Q: The target is a four-helix bundle copper-binding protein from Lewinellaceae, and the binder is a nanobody.

Target sequence: MPAPITPAYTEYLVRCRACLGMCRHCLEETTPEEACHESLPDVILALEVATILIELRSEEAYDKLRSCAEACAFSATNWEEYAHPFTRQCASACRMVFDYWCANADTISTIC

Starting nanobody: EVQLVESGGGLVQAGGSLRLSCVASGIISKHSTMAWYRQPPGNERDWVATINYRRSALADSVKGRFTVSRDNAKNTLYLQMNSLEPEDTATYYCWDTEEKIWGQGTLVTVSS

Here is the predicted structure of the unmutated complex.
């Protein structure tokens, strides 16, 4: 039987799923001309891959989660400049993923 | 109600090619993320590929040999498998992340 997901990875999963839902909502409620649409597909894909690998207990989950947190930080920074309320909500959700990574990662990350 | 049906599996010699299809029987959002997984005999289900509306990712073990694509007009997801190896033998499953449904699978057997 597969091992249980660790408490730390459970907390990442909760945040990644919440962020993913918000990013998909933003995609539905904004137009392709909005600047957030340039990076939304990358952030969504990173969140999906990280979630998949955590659920599968993959040895690669840690590295993909790090990449996901970095994508979230990059996108949150870019989206904070926009006044659109859905974009700011996405930025906040992405920030939560990045902040949790920085508080709980086992290795020093230069982006923190 | 959406149902996913995989097809295109079969017996092929090493070095050969197959194209798998996954047809949805209902309406799928063009923004929905879809994925291919595989389950080798006697082993756990592994991730193969993910595709969203603008981006795709492949597992390292299949990069350069497999390609994932979608045709939203036909509600169909494709997996092109080239340079097949015996290690690619598995039941291949389609997954729709928004509808949270699996297909029934299609068996691919690669003989040496």
């Amino acid at each position: 039987m597969p091992a249980p997901i660790t408490p730390a990875y459970t907390e990442y999963l909760v945040r990644c799923r919440a962020c993913l839902g918000m990013c998909r909502h933003c995609l539905e409620e904004t137009t392709p001309e909005e600047a957030c649409h340039e990076s939304l597909p990358d952030v969504i894909l990173a969140l999906e891959v990280a979630t998949i690998l955590i659920e599968l207990r993959s040895e690669e989950a840690y590295d993909k989660l790090r990449s996901c947190a970095e994508a979230c930080a990059f996108s949150a920074t870019n989206w904070e400049e926009y006044a659109h309320p859905f974009t700011r909500q996405c930025a906040s959700a992405c920030r939560m993923v990045f902040d949790y990574w920085c508080a709980n990662a086992d290795t020093i990350s230069t982006i923190c | 109600e959406v149902q996913l049906v995989e097809s295109g599996g079969g017996l092929v010699q090493a070095g050969g090619s197959l194209r798998l299809s996954c047809v949805a029987s209902g309406i799928i959002s063009k923004h929905s993320t879809m994925a291919w997984y595989r389950q080798p005999p006697g082993n756990e289900r592994d991730w193969v590929a993910t595709i969203n509306y603008r981006r795709s990712a492949l597992a390292d073990s299949v990069k350069g040999r497999f390609t994932v694509s979608r045709d939203n007009a036909k509600n169909t997801l494709y997996l092109q498998m080239n340079s097949l190896e015996p290690e690619d033998t598995a039941t291949y499953y389609c997954w729709d992340t928004e509808e949270k449904i699996w297909g029934q699978g299609t068996l691919v057997t690669v003989s040496s």

Where do they meet?

A: On a helical face where the target's P41, L45, V49 and I52 form a nonpolar strip beside the acidic D42 and E48. The nanobody covers it with CDR2, part of CDR1, and framework residues Y37 and W47. Numbering is sequential along each chain, not an antibody scheme. All structures and binding effects here come from computation rather than experiment.

Q: Call the best design so far the reference. What do Y53N, R55L and S56R do to the start?

A: The variant is predicted to bind far worse. In the reference's CDR2, Y53 rests on the target's L27 and P41, R55 forms a salt bridge with target D42, and S56 grazes target L45. Leucine cannot keep that bridge, a plausible cost, but the variant has no reliable placement to inspect.

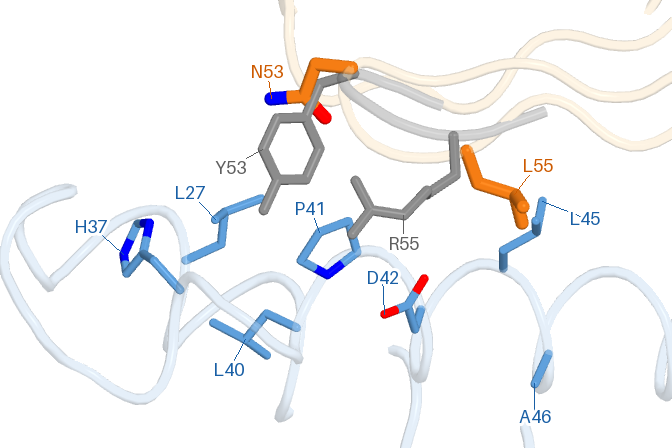
R55L and Y53N overlaid on the reference pose near target L27, P41 and D42, with old side chains gray, new ones orange and target residues blue. Throughout, dashed lines are the polar contacts of just the one model drawn; the text counts only contacts that most of the models share.

Q: What about T33D with Y53F?

A: It scores below the reference, and its position on the target is uncertain. T33 in CDR1 hydrogen-bonds to the target's E48, so aspartate may bring repulsion. Phenylalanine keeps the ring at 53, removing only its hydroxyl.

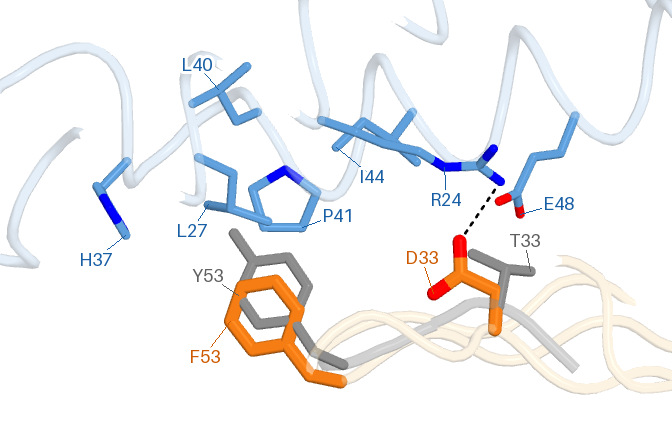
T33D and Y53F with target L27, P41 and E48.

Q: And T50I, N52H and R55Y, all in CDR2?

A: Computed binding goes down sharply. T50 lies against target L45, N52 hydrogen-bonds to the backbone of target P41, and R55 pairs with target D42. Losing the charge pair or crowding the loop could be responsible, though no dependable complex emerges.

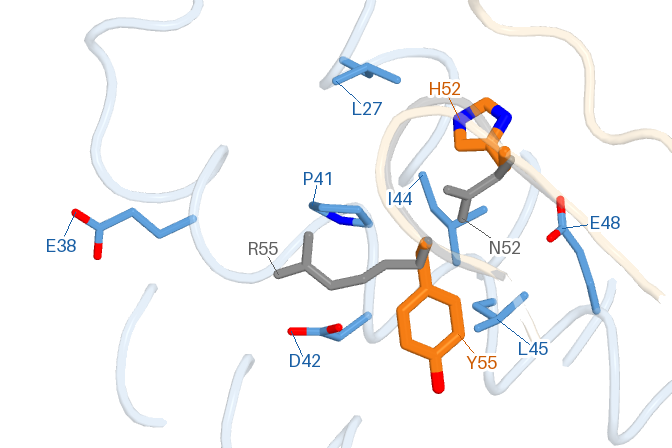
R55Y and N52H overlaid on the reference pose, near target P41, D42 and L45.

Q: How do T50M, L58Y and E98Q fare?

A: They are predicted to stabilize the complex, and this variant becomes the reference. Where threonine reaches only target L45, the longer, flexible M50 also meets E48, V49 and I52. Q98 in CDR3 removes a negative charge near target E28, while Y58 just brushes target K64. Fuller packing and less repulsion may both contribute, although R55 loses its contact with target P41.

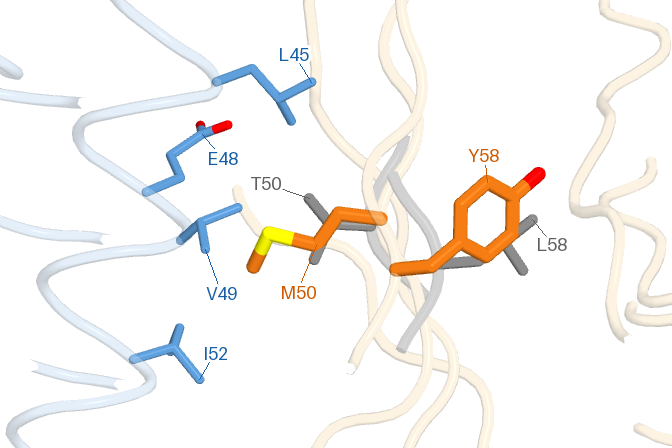
T50M and L58Y with target L45, E48, V49 and I52.

Q: What happens with Y53S and A57M?

A: This variant scores above the reference and replaces it. M57 keeps alanine's contact with target L45 and extends to V49 and K64. S53 gives up most of tyrosine's contact with target P41, while neighboring R54 gains a salt bridge to target D42. The ring at 53 thus seems dispensable.

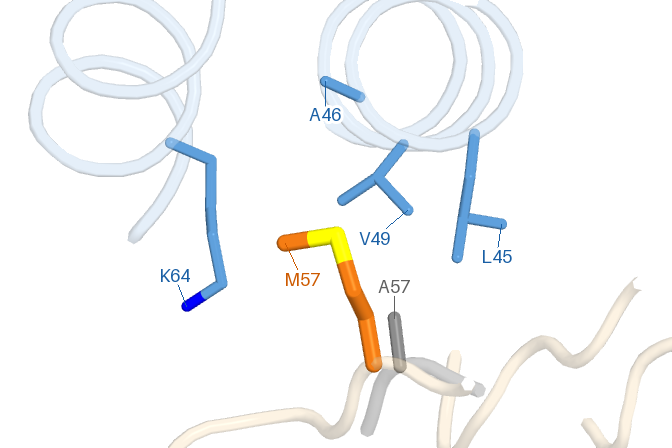
A57M beside target L45, V49 and K64.

Q: Then T33K with R54I?

A: The pair is expected to hurt badly, leaving no clear binding mode. It replaces the threonine bonded to target E48 and the arginine that engages target D42 and the E38 backbone. Lysine might seem suited to glutamate, but it may be too long here, or the loss of R54 may dominate.

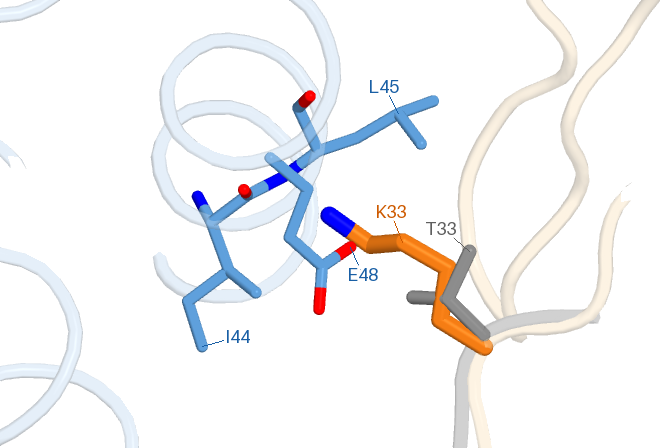
T33K overlaid on the reference pose, near target I44, L45 and E48.

Q: What do T33P and Y58K give?

A: A variant predicted to bind much worse, with its new contacts unresolved. Proline has no hydroxyl for target E48 and may distort the binder's backbone. Y58 only skims target E60 and K64, so little direct contact is at stake there.

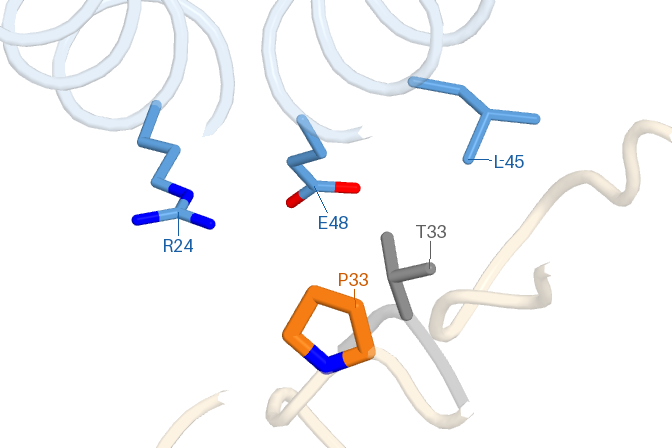
T33P with target R24, L45 and E48.

Q: How about M50T, S56A and Q98D?

A: They are predicted to destabilize the complex greatly. M50 spans target L45, E48 and V49, whereas threonine keeps only V49, and R54 loses its bonds to target E38 and D42. Position 56 still grazes target L45 and 98 has no lasting contact, so shortening 50 is the likeliest cause.

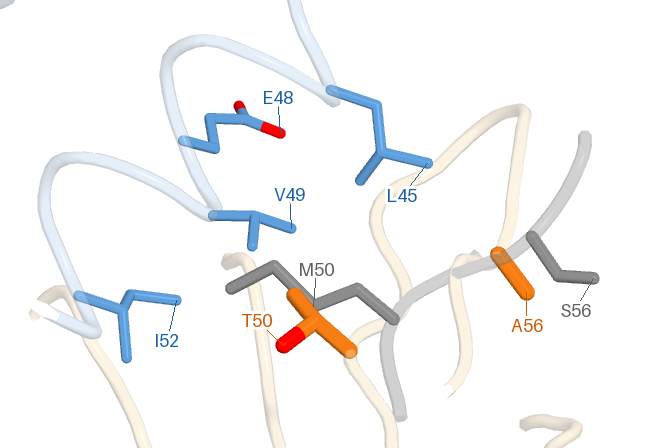
M50T and S56A with target L45, E48, V49 and I52.

Q: And S32N, T33V and M50T?

A: That scores far below the reference. T50 again holds only target V49, and V33 touches target E48 without a hydrogen bond. The nanobody shifts, and N52 trades the backbone of target P41 for E48. Position 32 stays out of steady contact. Thinner packing at 50 is again a suspect.

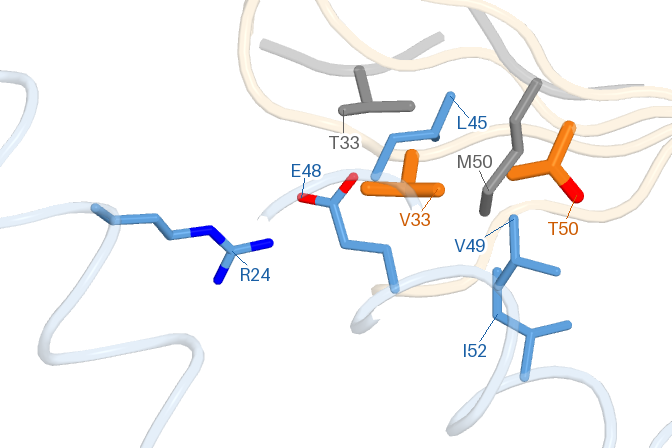
M50T and T33V with target L45, E48 and V49.

Q: What follows from M50Y and A59R?

A: Computed binding goes down steeply. Y50 meets target V49 and I52 but lets go of L45 and E48, and in the shifted complex W47 leaves target V49. R59 forms a salt bridge with target E60, which alanine hardly reaches. A rigid ring may fit this strip less well than methionine.

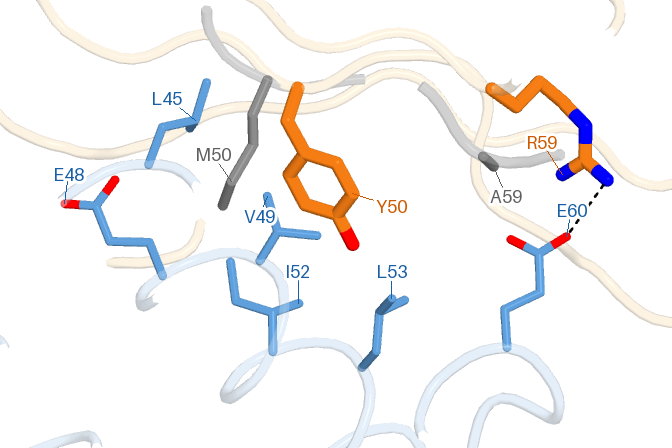
M50Y and A59R with target V49, I52 and E60.

Q: What about T33G with R55Y?

A: This is predicted to bind far worse, with no trustworthy placement. Glycine offers target E48 no side chain, and tyrosine cannot form arginine's salt bridge with target D42. Either loss could matter.

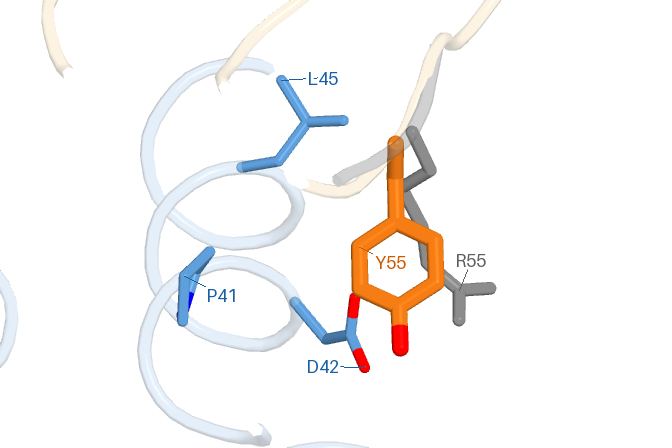
R55Y overlaid on the reference pose, near target P41, D42 and L45.

Q: And R55W with S56D?

A: These edits are expected to hurt severely. Tryptophan removes the positive partner of target D42, while aspartate puts a charge where serine brushes the target's nonpolar L45. Both seem ill matched, though the new geometry is uncertain.

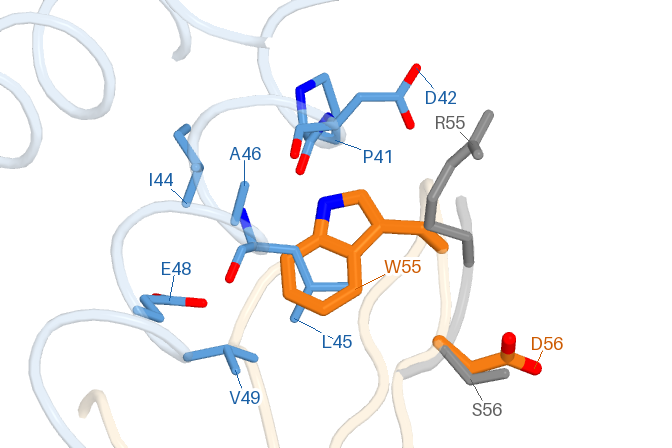
R55W and S56D overlaid on the reference pose, near target P41, D42 and L45.

Q: How do S56F and A59D do?

A: They score far below the reference, and no arrangement is convincing. S56 and A59 make only glancing contact with target L45 and E60, respectively, so lost contacts explain little. Bulk at 56 or repulsion between D59 and target E60 may be to blame.

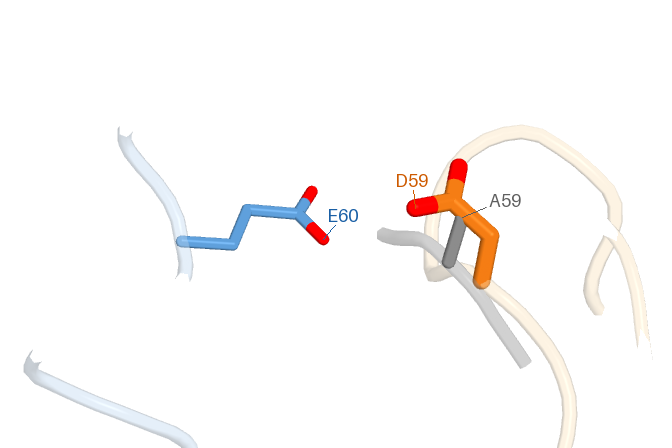
A59D beside target E60.

Q: What of T33V with S56A?

A: Computed binding goes up, making this the reference. Valine, shaped like threonine but nonpolar, loses the hydrogen bond to target E48 yet still presses against it and adds I52. A56, like serine, grazes target L45. The nanobody shifts: Y37 leaves target I52 for L56 and S58, and M50 leaves target L45 and E48. Both edits appeared earlier alongside M50T, which strengthens the case against that edit.

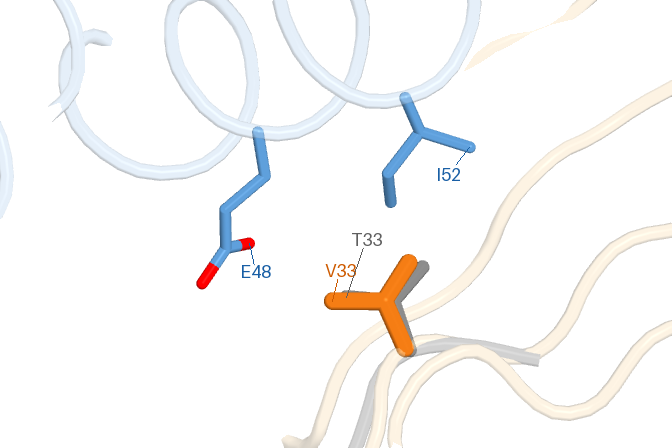
T33V near target E48 and I52, with the old binder overlaid on the new pose.

Q: What do N52W, Y58R and T97I do?

A: They are predicted to destabilize the complex heavily. In the reference, N52 touches target L45 and hydrogen-bonds to E48, T97 in CDR3 meets target I52, and Y58 skims target K64. Tryptophan or isoleucine may crowd the interface, and arginine may repel that lysine, but the variant cannot be placed reliably.

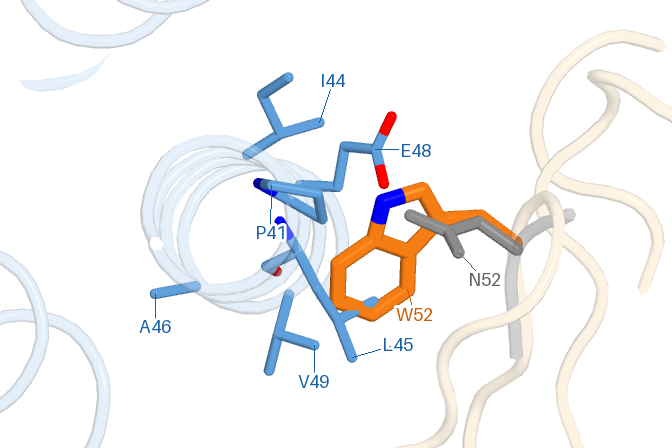
N52W overlaid on the reference pose, near target P41, I44, L45 and E48.

Q: And M34L with N52L?

A: The pair is expected to help, and both edits are kept. L52 gives up asparagine's hydrogen bond to target E48 and nestles against P41, I44 and L45, a nonpolar patch that seems to suit it. The pose shifts: M50 regains target L45 and E48, and H31 meets target L27, while V33 leaves target I52. Position 34 in CDR1 has no steady target contact either way, so any contribution is probably indirect.

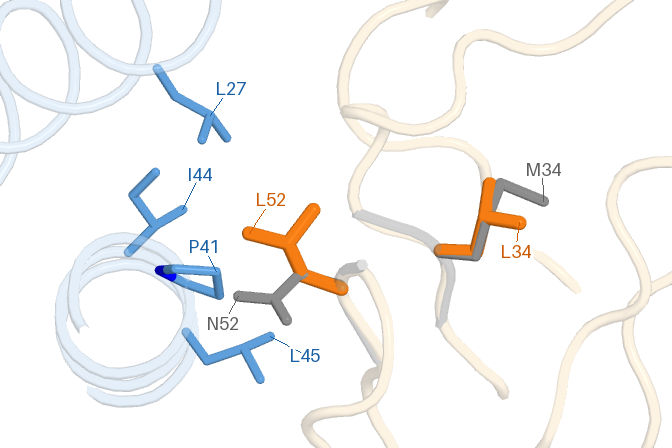
N52L and M34L with target P41, I44 and L45, the old binder overlaid on the new pose.

Q: Which design comes out best overall?

A: The one carrying T33V, M34L, T50M, N52L, Y53S, S56A, A57M, L58Y and E98Q, which is predicted to bind far better than the start, with a confidently modelled interface.

Final sequence: EVQLVESGGGLVQAGGSLRLSCVASGIISKHSVLAWYRQPPGNERDWVAMILSRRAMYADSVKGRFTVSRDNAKNTLYLQMNSLEPEDTATYYCWDTQEKIWGQGTLVTVSS

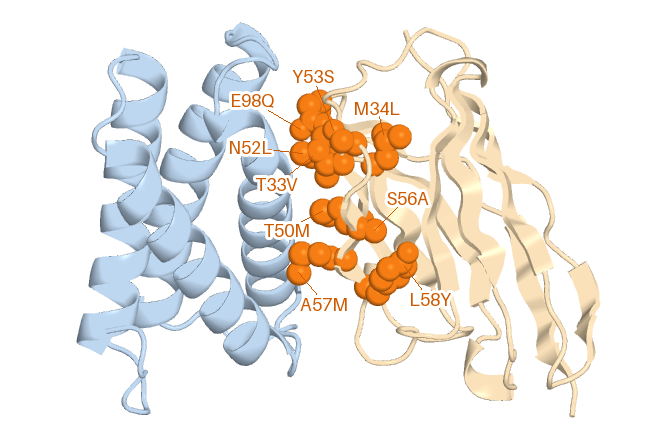
The whole final complex, with the target pale blue, the binder pale orange and side chains that differ from the start as orange spheres.

Q: So what does this target want from a binder?

A: The predictions favor nonpolar, nonaromatic side chains along its helical strip: methionines at binder positions 50 and 57 over target L45 and V49, and leucine at 52 against target P41, I44 and L45. Position 33 suits compact valine or threonine, and framework W47 adds cover over target V49.

Charge pairs flank that core, with binder R55 meeting target D42 and binder D60 meeting target K64. Every variant replacing R55 scores far below its reference.

The predictions argue against threonine or tyrosine in place of M50, rings at 52, glycine, proline or charge at 33, bulk or charge at 56, and charge at 59. Because the edits always come in groups, each of these preferences is an inference.